User: The target is an aldehyde-activating protein from Zavarzinia: MSDYKGGCLCGSVRYTLAQAPVATMVCHCTHCQKSTGTAFSVVALVPEPAFECTGELKTYADMGDSGNAVSRSFCPNCGSPVTTTAMTLPGMVIVKAGTFDDTSWLQPSAEIFCASSQSWVPHVEGAAHHARMPG

The starting nanobody is: EVQLVESGGGLVQPGGSLRLSCAASGRMSGLIYMGWFRQAPGQEREFVALIFIEVGVLDYSDSAKGRFTISRDNAKNTVYLQMNSLKPEDTGVYFCAALRIDDGFVQYWGQGTQVTVSS

Computed backbone of the complex, before any changes:
Amino acid sequence: MSDYKGGCLCGSVRYTLAQAPVATMVCHCTHCQKSTGTAFSVVALVPEPAFECTGELKTYADMGDSGNAVSRSFCPNCGSPVTTTAMTLPGMVIVKAGTFDDTSWLQPSAEIFCASSQSWVPHVEGAAHHARMPG
Amino acid sequence: EVQLVESGGGLVQPGGSLRLSCAASGRMSGLIYMGWFRQAPGQEREFVALIFIEVGVLDYSDSAKGRFTISRDNAKNTVYLQMNSLKPEDTGVYFCAALRIDDGFVQYWGQGTQVTVSS
């Protein structure tokens, strides 16, 4: 049974998951690019009851492309982005997957917002590939 | 392309019970959760209970804990909400909800079923 533990770079924020994430995926949206300072984010979707966290996180109130509220939480000491919550995903914590202590189990099954992906980034082999569909 | 059909709403006295059902049909691949939201007149739709399909984790709002139980019939793609010890503040339209990964996250809603708790 895999242990799902992680935290920020400096160690002041630590979390554990009581169960495996329900999904892992790559998000190419521009807000993820800016908030992580990289070409995309890798996220794990975790039911809120399964997520336990110690330490202080600071939250930035953001708005998604559709106008839905998104809260982005990071360690105020080292700046590591750790979690996100979104109005469209009630009851879920979105964990930045690079903060897990052991990432050997990561196999993203989907990529979302591919229309804003950087052209030099190859897609994940075997993952479903989703563009944001115009209306 | 996911259809959700609720049933089981009605009029009940305070302290009573109701069991809501939601049958899902259509494209079931990539389904993350099913569950229930409710909306009282003049209020925003609020979370009541969810069941996460792959891992089986249950999540309840504070107002539902201890009184409501969500369950799922895996073979029939049907979720149930057993509501006990109903109070007038539970009155509202109860919507079945499903969240699915497809092209992004797609949330589906049923038409809603009215629950009225009144003497």
């Amino acid at each position: 049974m895999s242990d799902y533990k992680g935290g920020c770079l400096c160690g002041s924020v630590r979390y554990t998951l009581a169960q495996a994430p329900v999904a892992t995926m790559v998000c190419h949206c521009t807000h993820c690019q800016k908030s992580t300072g990289t070409a995309f984010s890798v996220v794990a979707l975790v039911p809120e009851p399964a997520f336990e966290c110690t330490g202080e996180l600071k939250t930035y109130a953001d708005m998604g492309d559709s106008g839905n509220a998104v809260s982005r939480s990071f360690c105020p000491n080292c700046g590591s982005p750790v979690t996100t919550t979104a109005m469209t995903l009630p009851g879920m914590v979105i964990v930045k997957a690079g903060t897990f202590d052991d990432t050997s189990w990561l196999q993203p099954s989907a990529e979302i917002f591919c229309a804003s992906s950087q052209s030099w980034v190859p897609h994940v082999e075997g993952a479903a590939h989703h563009a944001r569909m115009p209306g | 392309e996911v259809q959700l059909v609720e049933s089981g709403g009605g009029l009940v006295q305070p302290g009573g019970s109701l069991r809501l059902s939601c049958a899902a049909s259509g494209r079931m691949s990539g389904l993350i959760y099913m569950g229930w939201f409710r909306q009282a007149p003049g209020q925003e739709r609020e979370f009541v209970a969810l069941i996460f399909i792959e891992v089986g984790v249950l999540d309840y709002s504070d107002s539902a804990k201890g009184r409501f139980t969500i369950s799922r019939d895996n073979a029939k793609n049907t979720v149930y909400l057993q509501m006990n010890s109903l109070k007038p503040e539970d009155t509202g339209v109860y919507f079945c909800a499903a969240l699915r990964i497809d092209d992004g996250f797609v949330q589906y809603w049923g038409q809603g079923t009215q629950v009225t708790v009144s003497s």

How does it sit on the target?

Expert: Every structure and binding outcome here is computed, not measured. Numbering is sequential along each chain, not an antibody scheme.

The interface is mostly nonpolar. In the binder's CDR3, Phe105 lies against target Met25, Leu45 and Leu89, Ile101 meets Met25, Leu99 meets Leu89, and Asp103 makes a backbone hydrogen bond with His130. CDR2 covers target Val22, Pro47, Pro49 and Met92, with its Asp59 near the similarly charged target Glu48. Framework Phe37 touches target Pro90.

User: What does F105H do to the binder?

Expert: It ranks lower, so the starting design stays. No reliable pose emerges to replace the phenylalanine's contacts with target Met25, Leu45 and Leu89. Histidine's polar ring probably suits that greasy patch poorly.

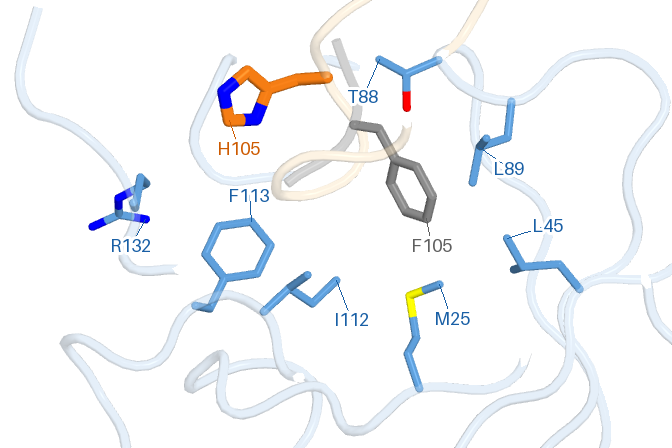
F105H overlaid on the earlier pose near target Met25, Leu45 and Leu89, with the old side chain gray, the new one orange and target residues blue. Throughout, dashed lines are the polar contacts of just the one model drawn; the text counts only contacts that most of the models share.

User: And F105P?

Expert: The modelled interaction gets stronger, making this variant the current lead. Proline keeps the contacts with target Met25, Leu45 and Leu89, and the pose shifts. Binder Tyr33 gains a hydrogen bond to the backbone of target Pro90, Phe52 trades target Met92 for Pro49, and Leu99 picks up Met92. Binder Val57 loses target Pro47, and Asp59 loses Pro49. A compact, nonpolar ring that restricts the backbone may help CDR3 settle differently.

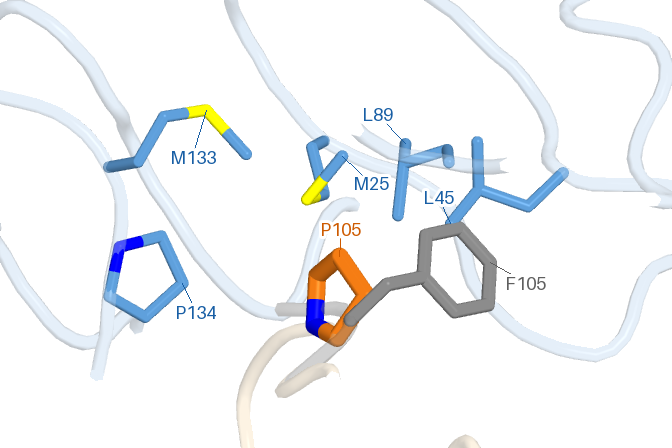
F105P near target Met25, Leu45 and Leu89, with the old binder overlaid on the new pose.

User: What about V57I+D103T+Q107H?

Expert: That comes out behind the current lead in the prediction. Binder Ile57 touches target Pro49 as valine does. Thr103 stays against target Ala128 but lacks the aspartate's backbone hydrogen bond, which in this pose goes to Ser109. His107 exchanges contact with target Pro90 for a hydrogen bond to the Thr88 backbone. No single change can be blamed.

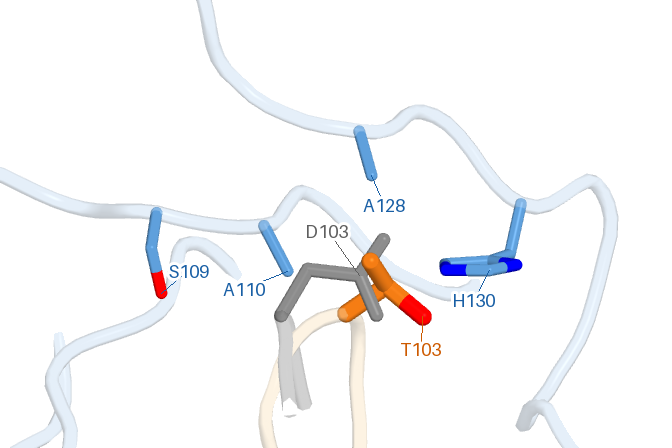
D103T beside target Ser109, Ala110, Ala128 and His130.

User: How does F52W fare?

Expert: It ranks far lower. Binder Phe52 rests on target Pro47 and Pro49, whereas the tryptophan variant cannot be placed with confidence. Aromatic rings pair well with prolines, but the larger ring may not fit here.

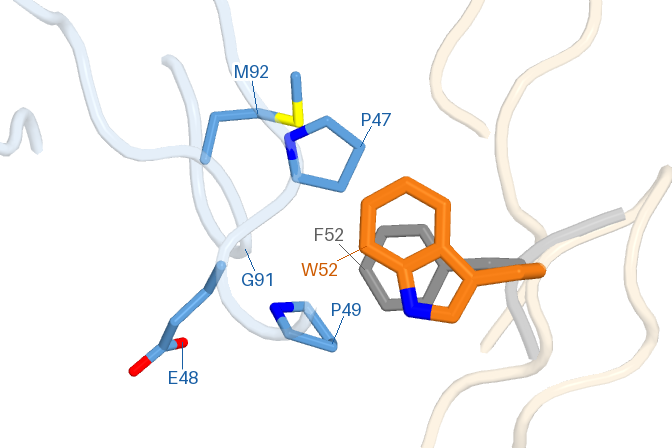
F52W overlaid on the earlier pose near target Pro47 and Pro49.

User: What happens with Y33A?

Expert: The modelled interaction gets much weaker, and the pose becomes uncertain. Binder Tyr33 in CDR1 lies against target Pro90 and Met92 and hydrogen-bonds to the Pro90 backbone. Alanine has neither the ring nor the hydroxyl, and either loss could matter.

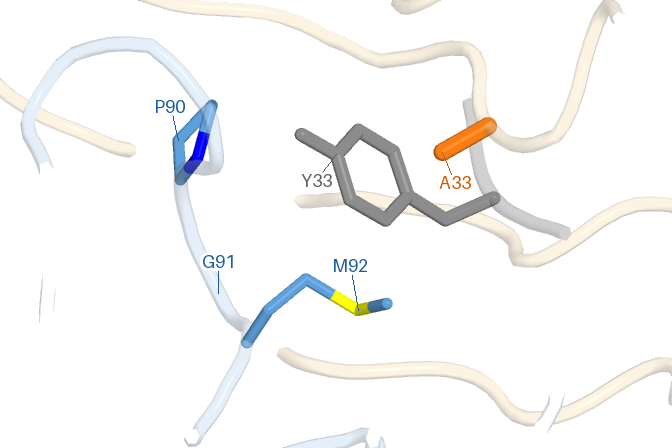
Y33A beside target Pro90, Gly91 and Met92.

User: And I32L?

Expert: It is expected to hurt badly. Binder Ile32 touches target Val22, and with leucine no dependable pose is found. The two side chains match in size and greasiness, so the position of the branch may matter, either for that contact or for the shape of CDR1.

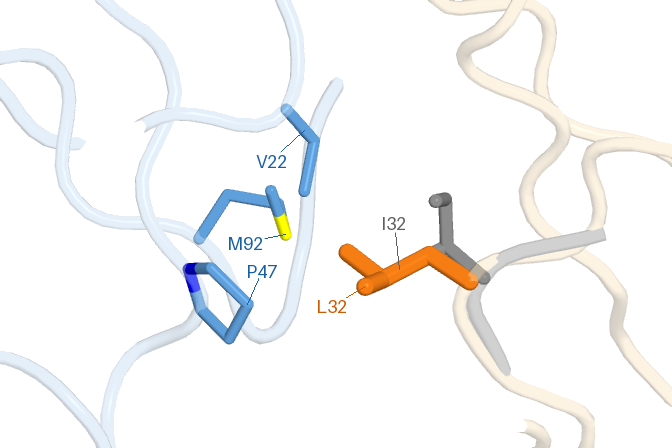
I32L overlaid on the earlier pose near target Val22, Pro47 and Met92.

User: What does D103T do alone?

Expert: It ranks about level, and the current lead is unchanged. The binder's threonine keeps the contact with target Ala128 and drops the backbone hydrogen bond with Ser109. This suggests that neither that bond nor the aspartate's charge contributes much.

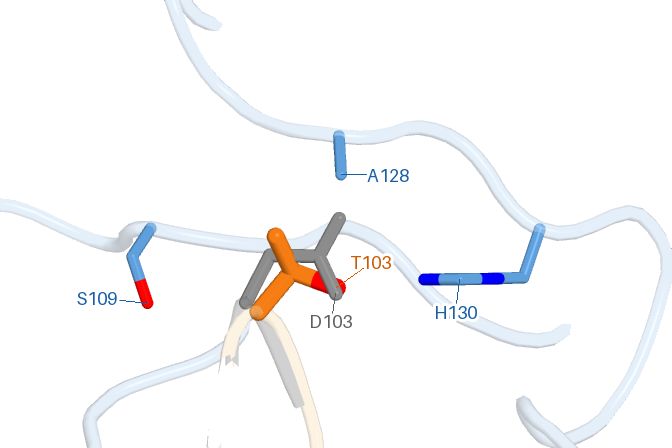
D103T near target Ser109, Ala128 and His130.

User: How about D103N+V106S+Q107F?

Expert: The modelled interaction gets weaker. Binder Asn103 only grazes target Ser109, Ala128 and His130. Val106 lies against target Pro134 and Gly135, while serine merely brushes Gly135. Phe107 keeps the contact with target Pro90, and Pro105 gains Pro134. Looser packing along CDR3 is a plausible cause, though the changes cannot be separated.

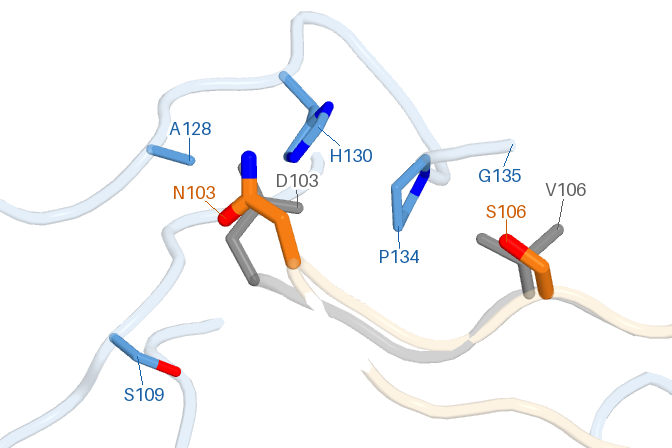
D103N and V106S near target Ser109, His130, Pro134 and Gly135.

User: What about V57I+D103T+G104I?

Expert: This variant comes out ahead in the prediction and becomes the current lead, carrying all three changes forward. Binder Gly104 hardly reaches the target, but isoleucine sits against Met25, His130 and Pro134. Ile57 keeps target Pro49, and Thr103 makes only glancing contacts. Binder Pro105 gains target Met133, while Val106 loses Pro134. Filling the space beside the glycine with a nonpolar side chain is an attractive explanation, but this comparison does not isolate it.

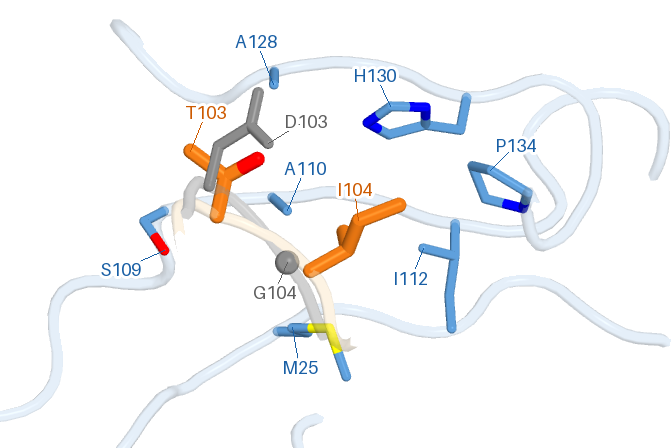
D103T and G104I near target Met25, Ser109, His130 and Pro134.

User: What does I101P do?

Expert: It falls far behind in the prediction. Binder Ile101 lies against target Val22 and Ala23, whereas proline just skims Val22. Binder Ile104 gains target Ala110 and Ile112, but Pro105 loses Leu89 and Met133. Proline probably offers too little reach here and may also bend the loop.

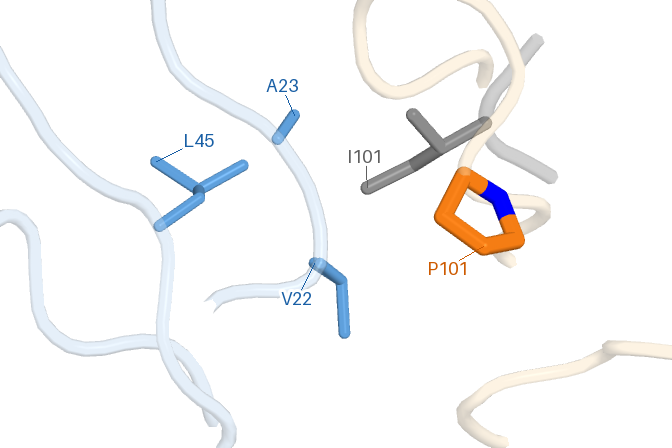
I101P beside target Val22, Ala23 and Leu45.

User: And Y33A on the current lead?

Expert: Again it ranks far lower, with no trustworthy pose. Binder Tyr33 still supplies both packing and a hydrogen bond at target Pro90, and the CDR3 contacts gained in the meantime apparently cannot make up for its removal.

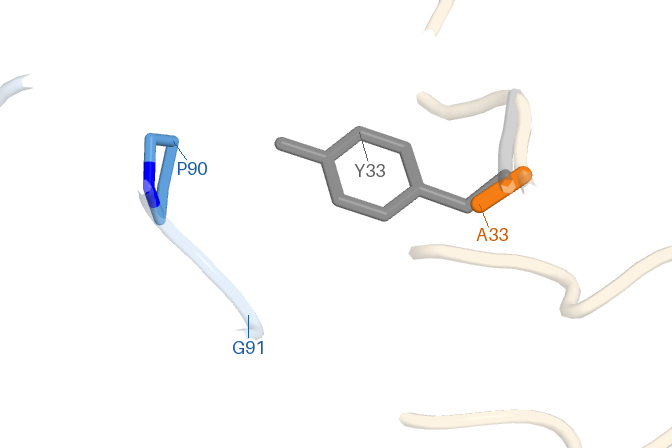
Y33A overlaid on the earlier pose near target Pro90 and Gly91.

User: What about Q107H by itself?

Expert: It is expected to help, and this variant takes over as the current lead. Binder Gln107 touches target Pro90, while histidine lies against Leu89. Binder Phe47 and Leu50 now meet Pro90, and Leu99 meets Leu89, so the gain may come from a closer fit around that target loop.

This variant differs from the lower-ranking V57I+D103T+Q107H variant only by G104I, which supports a predicted benefit from binder Ile104 in this setting.

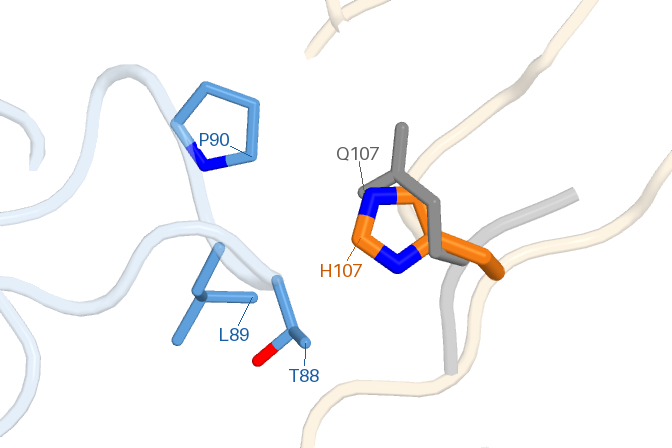
Q107H beside target Thr88, Leu89 and Pro90.

User: How does Y33A+I57S+I101L do?

Expert: The modelled interaction gets far weaker, and no convincing pose remains. The replaced binder side chains touch target Pro90 (Tyr33), Pro49 (Ile57) and Val22 (Ile101). Y33A alone is very costly in earlier designs and could account for this, so little can be concluded about the other changes.

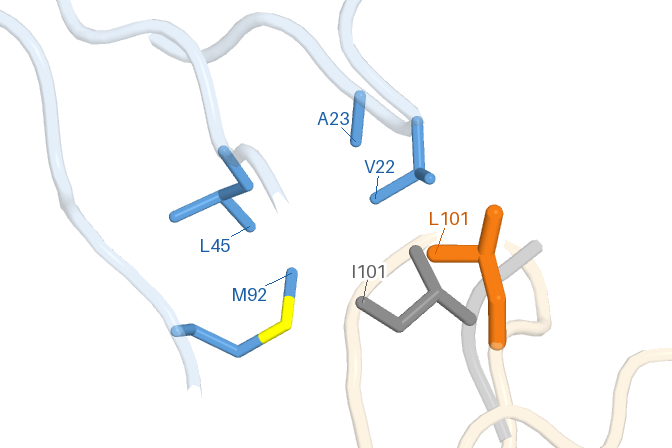
I101L near target Val22, Ala23, Leu45 and Met92.

User: And F52A?

Expert: It is expected to hurt severely. Binder Phe52 spans target Pro47, Pro49 and Gly91, and the alanine variant has no well-defined placement. A methyl group presumably leaves that surface uncovered. Since tryptophan also ranks far lower, the site seems to prefer a side chain of about phenylalanine's size.

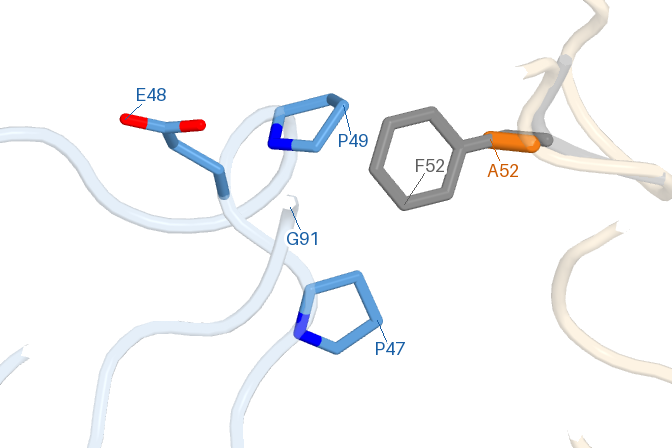
F52A overlaid on the earlier pose near target Pro47, Pro49 and Gly91.

User: What does I101L do alone?

Expert: It comes out far behind in the prediction. The binder's leucine touches target Ala23 instead of Val22. Binder Ile32 also moves from Val22 to Met92, and Phe47 and Leu50 lose target Pro90. Binder Thr103 gains contact with target Ala128 and a hydrogen bond to His130, evidently without compensating. As proline also ranks far lower, isoleucine's particular shape seems to keep the binder seated.

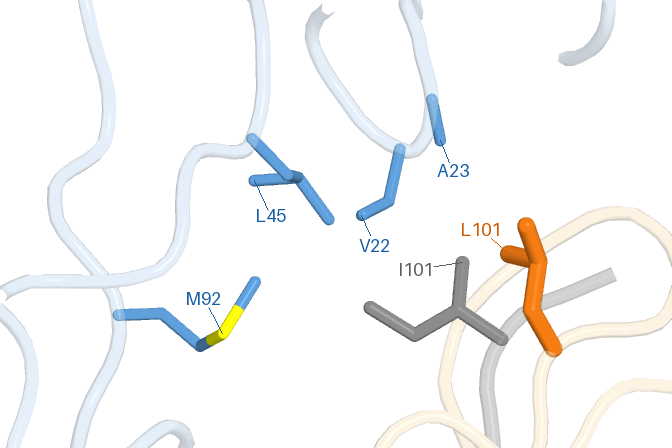
I101L beside target Val22, Ala23, Leu45 and Met92.

User: Which design is best overall?

Expert: The one carrying V57I+D103T+G104I+F105P+Q107H. It ranks far higher than the start, although its predicted interface is only moderately confident.

Its sequence is: EVQLVESGGGLVQPGGSLRLSCAASGRMSGLIYMGWFRQAPGQEREFVALIFIEVGILDYSDSAKGRFTISRDNAKNTVYLQMNSLKPEDTGVYFCAALRIDTIPVHYWGQGTQVTVSS

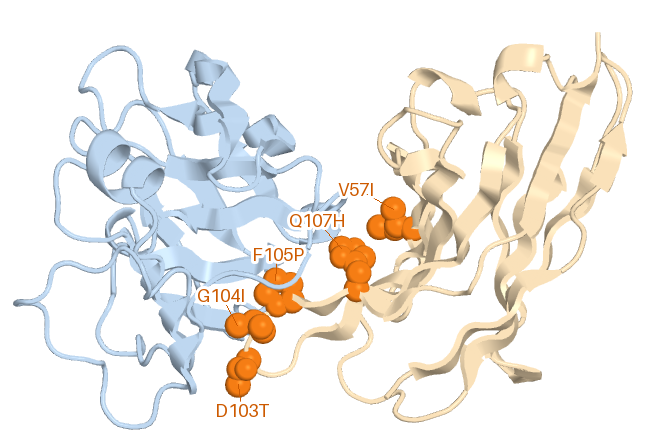
The whole final complex, with the target pale blue, the binder pale orange and the side chains that differ from the start as orange spheres.

User: What does this target want from a binder?

Expert: The predictions favor closely fitted nonpolar side chains. The target's Leu89 and Pro90 loop is surrounded by binder Tyr33, Phe37, Phe47, Leu50, Leu99 and His107, with Tyr33 also hydrogen-bonding to its backbone. Target Pro47 and Pro49 suit phenylalanine at binder position 52, and target Val22 suits isoleucine at both 32 and 101. Around target Met25, the predictions favor proline at binder position 105 and a substantial nonpolar side chain, isoleucine, at 104. Binder position 103 accepts aspartate or threonine, and histidine at 107 is favored with Ile104 present.

The changes to avoid, by these predictions, are cutting binder Tyr33 or Phe52 down to alanine, enlarging Phe52 to tryptophan, placing polar histidine at 105 and putting proline at 101. Even leucine is a poor substitute for isoleucine at 32 or 101, which suggests that shape matters here as well as hydrophobicity.